Fitting a nanobody to a ferredoxin from Emticicia

A helical surface that mixes positive, negative and nonpolar side chains poses a chemical problem: a binder must cover the oily parts without burying a charge that has no partner. The site on this target, a ferredoxin from Emticicia, is such a surface. All structures and outcomes described here are computed, and none is measured.

Target sequence: MIPQKYQACIDACADCIVACKDASTEDLKEDDIEMMARSIKLDHDCAAVCILAMQSMASDSELVKQICKLCVEVCTICAEECDKYDYMEQCKICSEACRKCAIECAKM

Starting nanobody: QVQLQESGGGLVQAGGSLRLSCAASGRTSSLKSMAWFRQTPGKEREFVAAIYWRGNLTLYADSVKGRLTISRGNAKNTVSLQMNVLKPDDTAVYYCAASESFLVNDVDYWGQGTQVTVSS

Co-folded model of the target and the binder:
Amino acid sequence: MIPQKYQACIDACADCIVACKDASTEDLKEDDIEMMARSIKLDHDCAAVCILAMQSMASDSELVKQICKLCVEVCTICAEECDKYDYMEQCKICSEACRKCAIECAKM
Amino acid sequence: QVQLQESGGGLVQAGGSLRLSCAASGRTSSLKSMAWFRQTPGKEREFVAAIYWRGNLTLYADSVKGRLTISRGNAKNTVSLQMNVLKPDDTAVYYCAASESFLVNDVDYWGQGTQVTVSS
């Protein structure tokens, strides 16, 4: 059974993964992909770290705290980059999901 | 080393408000967050609120949500805790904390504490 203490963080990471993958996919449709390049790369980094965090929490890994420290940092960086493009719906949603995920990971 | 100085504690009637402040000095460049903890006699220190410099992220203990607000102060490396609708259960020594980590329980530096007393 997944420890109850992780459930809010797992849920936030799941939402963040979806939002980041959607944002990166939608950003590739923009005419100026070079403008979006850093955001797209950070979305992928953020999703990857959130997946790792969920896996570590589901297994009650010895490394949960270390992984969550990285997750806070990458989600915060990703959210700051997405905020530059908050006029795009996918970027606004991604920034909000990344911030919530960072908050939940910081509690670990 | 980092030094933390709290101020703003005191006596207040239930339902009232106080504003705590904490200033960090010394080698502050490695700090990632500042926070408030509190302790009542006979109990362990409990987390109250934290703020992270990056992204302006704030965290609150469930017991204080909606009544207490942590924010950056006007001066660099300062935080304040606005405490509203105070209850006698909020009576405690409030400690400023600072951390070089992103986790709220990884406290590297503590202040000396300031007493908050809420009378019924």

Numbering runs sequentially along each chain, not by an antibody convention. Each trial edits the template, meaning the best design so far, in the nanobody's binding loops: CDR1, CDR2 and CDR3.

1. Do R54S in CDR2 and V107P in CDR3 give the target a stronger partner than the starting design? No, a weaker one is predicted. The edits remove a positive charge and restrict the backbone, but neither design has a reliable placement on the target, so contacts cannot explain the difference.

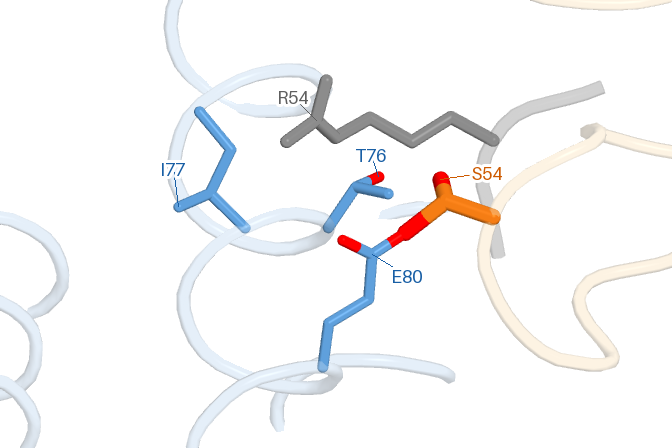
R54S near target T76, I77 and E80, with the old side chain in gray, the new one in orange and target residues in blue. Only one of the repeated predictions is pictured each time, with dashes for its possible hydrogen bonds; a bond that most other predictions lack is treated as absent in the text.

2. Is a variant with L57I and T58I in CDR2, plus L103F and D106G in CDR3, better, worse or tied? Worse, by prediction. Its position on the target is as uncertain as before, and no single edit can be blamed. The starting design remains the template.

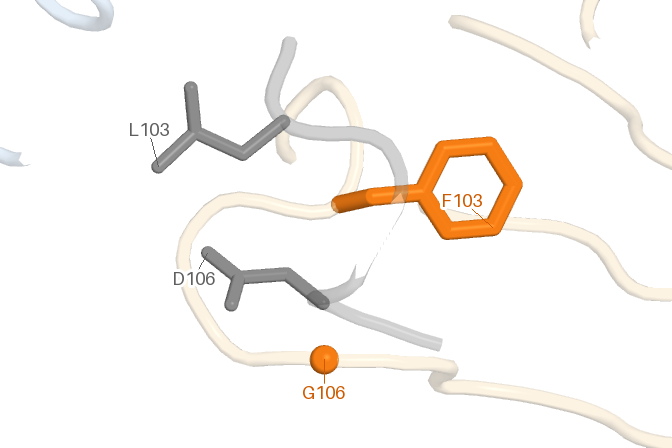
L103F and D106G, with the old binder overlaid on the new pose and no target residue near enough to draw.

3. Do N105F and D106E in CDR3 raise predicted binding? They do, and the nanobody now takes up a definite position. Its F105 rests against target K107, and its E106 forms a salt bridge with target K69. An aromatic ring can cover lysine's hydrocarbon stem, while glutamate reaches one carbon farther than aspartate. Either or both may account for the gain, and both enter the template.

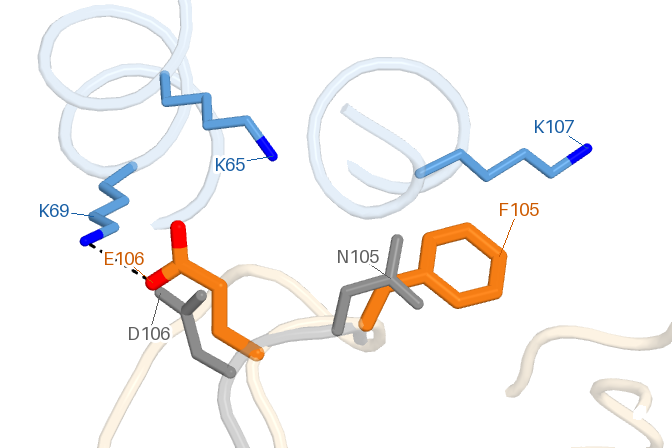
D106E and N105F with target K65, K69 and K107.

4. What does L59R in CDR2 do to the interaction? It greatly loosens it in the prediction. Binder L59 lies against target I103, a pairing of nonpolar side chains, whereas the arginine variant has no settled placement. A long, charged side chain probably suits that spot poorly.

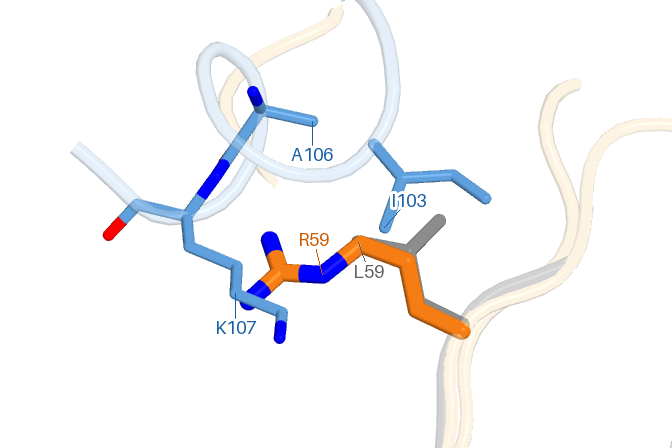
L59R, overlaid on the template's pose, with target I103, A106 and K107.

5. Does F102Y in CDR3 give the target a stronger partner? Yes, a stronger one is predicted. Phenylalanine touches target K69, V72 and E73, and tyrosine keeps only V72 and E73. Its hydroxyl may suit these partly polar surroundings, though no new hydrogen bond appears to explain the gain. Y102 joins the template.

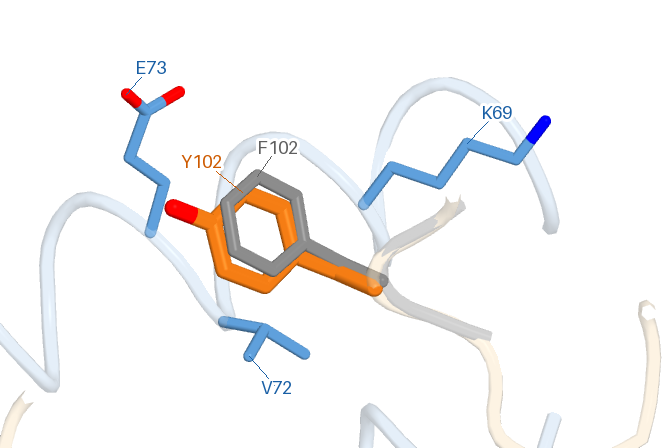
F102Y with target K69, V72 and E73.

6. Do R54Y and L57I in CDR2 come out better, worse or tied? Far worse, as computed, with no dependable pose. Binder R54 lies along target T76, I77 and E80 and forms a salt bridge with E80, which tyrosine cannot do. Binder L57 meets target R99, A102 and I103, so either edit could do the damage.

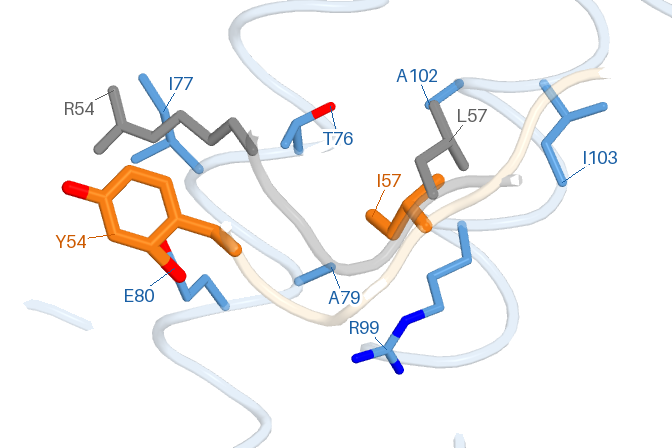
R54Y and L57I with target T76, I77, E80, R99, A102 and I103.

7. Do S33I in CDR1, N56D and L57I in CDR2, and F105G in CDR3 raise binding? They don't; predicted binding falls sharply, and the placement becomes uncertain. In the template, S33 has no lasting target contact and N56 only grazes target R99. Removing the ring beside target K107 or reshaping binder L57 seems the likelier cause.

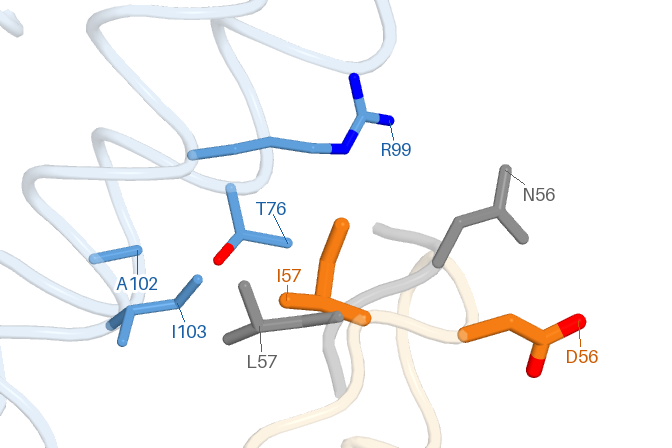
L57I and N56D, overlaid on the template's pose, with target T76, R99, A102 and I103.

8. What does L57I do on its own? It loosens the modelled interaction greatly. Isoleucine keeps leucine's contacts with target R99 and I103 but trades A102 for T76. It branches closer to the backbone, which may fit poorly in this particular template, although so small a shift in contacts hardly explains so large a loss.

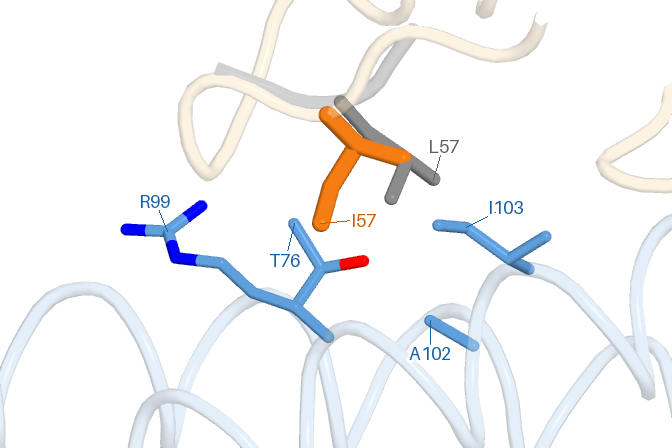
L57I with target T76, R99, A102 and I103.

9. Do G55S in CDR2 and L103F in CDR3 make a stronger partner? No, a much weaker one is expected, with no clear pose. The backbone of binder G55 hydrogen-bonds to target E80 and R99, and binder L103 nestles among target K65, K69, A106 and M108. Serine may disturb a backbone shape that glycine allows, or phenylalanine may crowd the leucine's space.

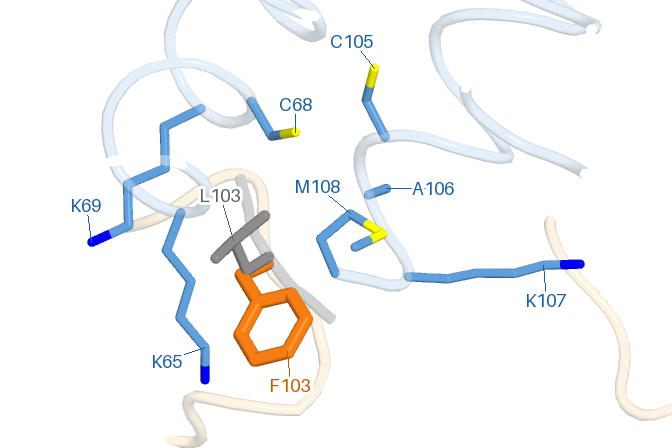
L103F, overlaid on the template's pose, with target K65, K69, A106 and M108.

10. Is L57W in CDR2 with E106D in CDR3 better, worse or a tie? Far worse in the prediction, and the variant cannot be placed reliably. Tryptophan may be too bulky beside target R99, A102 and I103, and aspartate may be too short to keep the salt bridge to target K69.

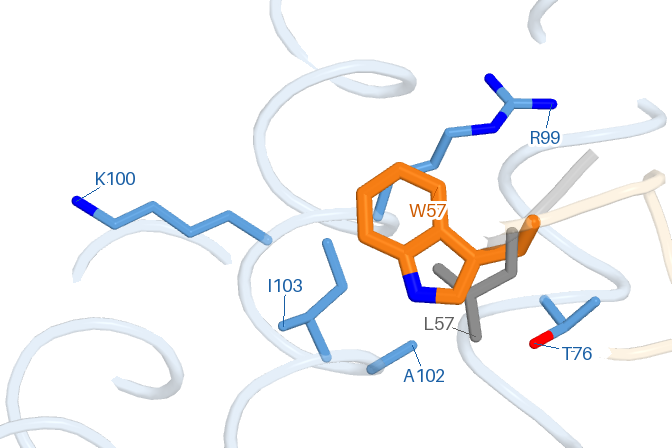
L57W, overlaid on the template's pose, with target T76, R99, A102 and I103.

11. Does L103A in CDR3 raise binding? It doesn't; it lowers predicted binding steeply and leaves the pose unresolved. Alanine's methyl group presumably cannot fill the space that leucine occupies among target K65, K69, A106 and M108. Because this edit comes alone, the loss points directly to binder L103.

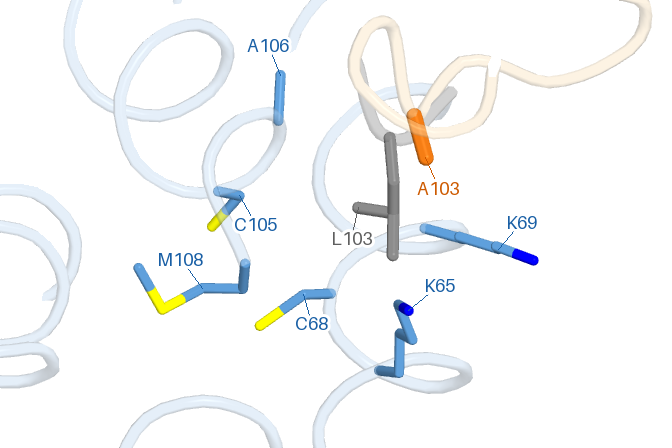
L103A with target K65, K69, A106 and M108.

12. What do Y52A and L57S in CDR2, with F105Y and E106D in CDR3, do to the interaction? They loosen it severely, as modelled, and no clear placement survives. The CDR2 edits shrink binder Y52, which touches target A106, and L57, which touches target R99, A102 and I103. The others alter the partners of target K107 and K69, so the causes cannot be separated.

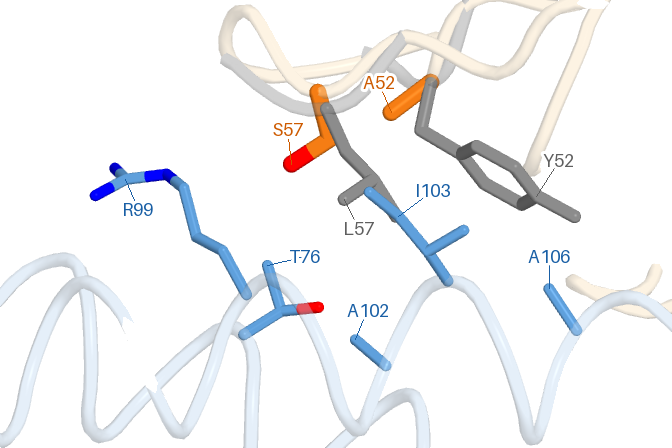
L57S and Y52A, overlaid on the template's pose, with target R99, A102, I103 and A106.

13. Do G55N and L59I in CDR2, with S101Q and L103W in CDR3, make a stronger partner? No, the prediction is a far weaker one with an uncertain pose. Binder S101 only brushes target K69. More plausibly, asparagine disrupts the glycine's backbone bonds, isoleucine fits target I103 less well, or tryptophan overfills the space near target M108.

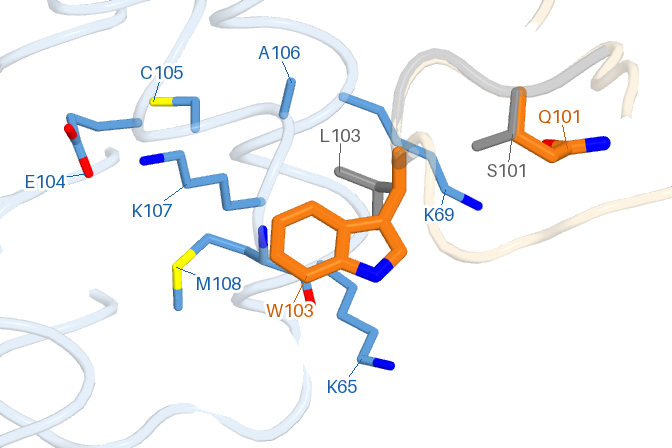
L103W and S101Q, overlaid on the template's pose, with target K65, K69, A106 and M108.

14. Are Y52I, R54V and N56Y in CDR2, together with E106Y in CDR3, better, worse or tied? Far worse, by computation, with no trustworthy placement. R54V and E106Y remove the charges that pair with target E80 and K69, a plausible cause. The effects of the other edits, beside target A106 and R99, cannot be read separately.

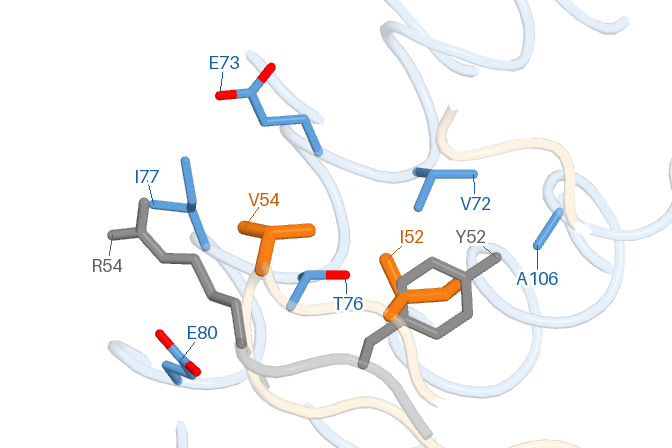
R54V and Y52I with target V72, T76, I77, E80 and A106.

15. Do G55T and L57F in CDR2, with Y102F and L103Y in CDR3, raise binding? They don't; computed binding drops a long way and the pose is lost. Y102F undoes the gain of trial 5. The other edits add bulk at the hydrogen-bonding glycine and at two leucines that lie against the target, where there may be little spare room.

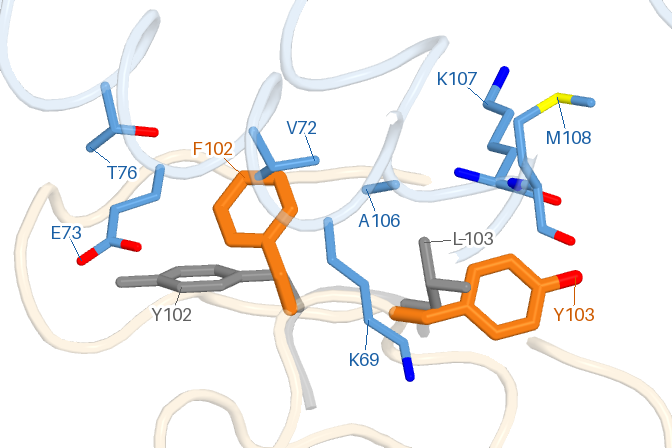
L103Y and Y102F, overlaid on the template's pose, with target K69, V72, E73, A106 and M108.

16. What does F105V in CDR3 do to the interaction? It is predicted to loosen it greatly, leaving the placement in doubt. Valine is nonpolar too, but probably too short to cover target K107 as the ring does. Being hydrophobic is apparently not enough here.

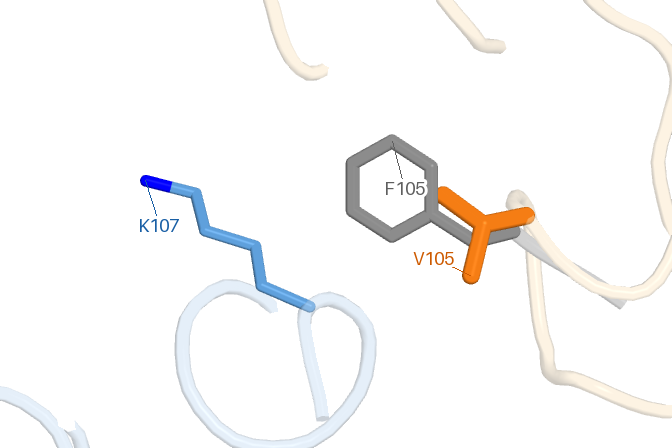
F105V, overlaid on the template's pose, with target K107.

17. Do R54Y, L57F and L59R in CDR2, with F105S in CDR3, make a stronger partner? No, a far weaker one is predicted, without a definite pose. The edits remove the charge facing target E80 and the ring against target K107, and replace both leucines beside target I103. L59R is already very costly alone in trial 4.

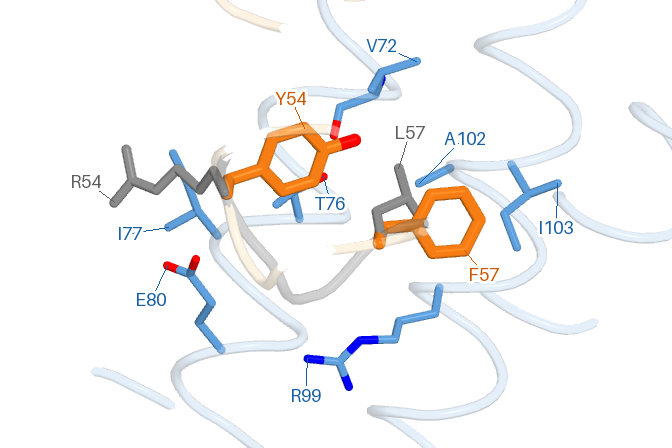
R54Y and L57F, overlaid on the template's pose, with target T76, I77, E80, R99 and I103.

18. Is Y52I in CDR2, taken alone, better, worse or a tie? Far better, by prediction. Tyrosine presses against target A106, while isoleucine only skims target V72 and A106. Meanwhile binder V104 gains contact with target A106, and binder L57 loses target A102. The smaller side chain may let the loops settle differently, a benefit hidden among the other edits of trial 14. I52 enters the template.

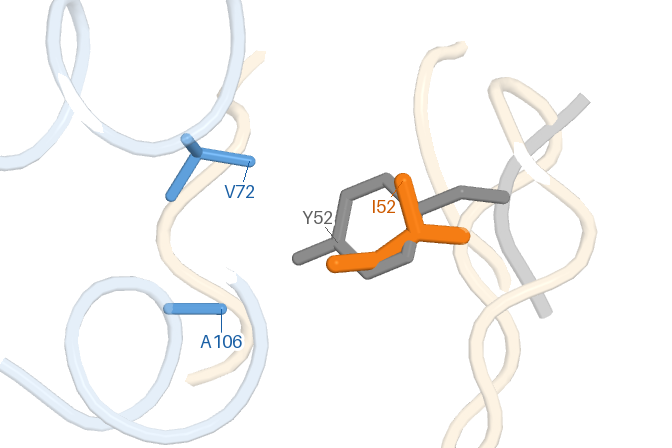
Y52I with target V72 and A106.

19. Do S29D, S30N and S33I in CDR1, with L57I in CDR2, raise predicted binding? They do, and all are kept. The CDR1 positions make no consistent target contact before or after. Binder L57 touches target R99, and I57 adds target T76 and I103. The backbone of binder G55 picks up a hydrogen bond to target R99, although binder R54 now sits near the like charge of target R38. The contrast with trial 8 may reflect I52 or the CDR1 edits, so L57I cannot take the credit alone.

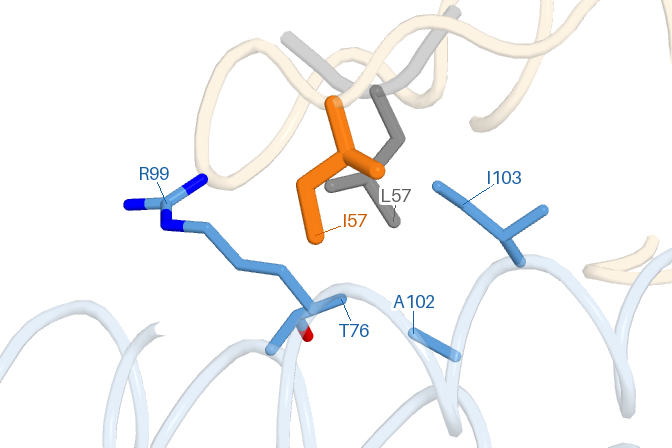
L57I with target T76, R99, A102 and I103.

The design from trial 19 is the best overall and is predicted to bind far better than the start. It carries S29D, S30N, S33I, Y52I, L57I, F102Y, N105F and D106E, and its modelled interface is well defined.

Final nanobody: QVQLQESGGGLVQAGGSLRLSCAASGRTDNLKIMAWFRQTPGKEREFVAAIIWRGNITLYADSVKGRLTISRGNAKNTVSLQMNVLKPDDTAVYYCAASESYLVFEVDYWGQGTQVTVSS

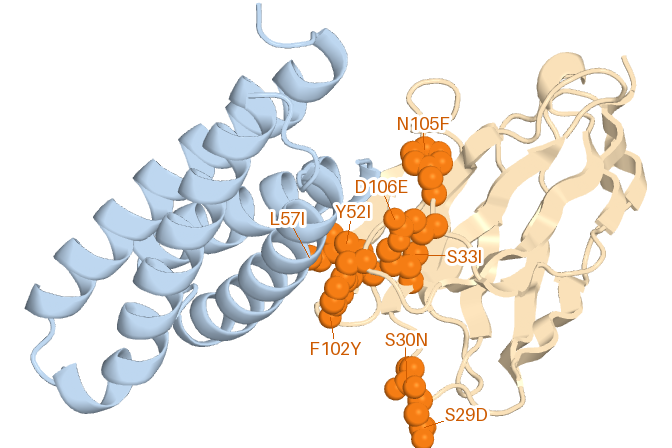
The final complex, with the target in pale blue, the binder in pale orange and side chains that differ from the start as orange spheres.

The predictions favor a binder that grips this target through CDR2 and CDR3, combining nonpolar contact with matched charges. In CDR3, they favor tyrosine at 102 against target V72 and E73, leucine at 103 among target K65, K69, A106 and M108, phenylalanine at 105 over target K107, and glutamate at 106 paired with target K69. Binder V104 adds contact and a backbone hydrogen bond with target A106.

In CDR2, they favor isoleucine over tyrosine at 52 and leucine at 59 against target I103 and K107. Position 57 takes leucine or isoleucine, apparently depending on the rest of the design. Arginine at 54 pairs with target E80, and glycine at 55 offers its backbone to target E80 and R99, though neither position is tested alone.

The predictions disfavor shrinking binder residues 103 or 105 and placing arginine at 59. Less certainly, since the evidence comes from combined edits, they also disfavor aromatic rings at 57 or 103, any replacement tried for G55, and the loss of either salt bridge.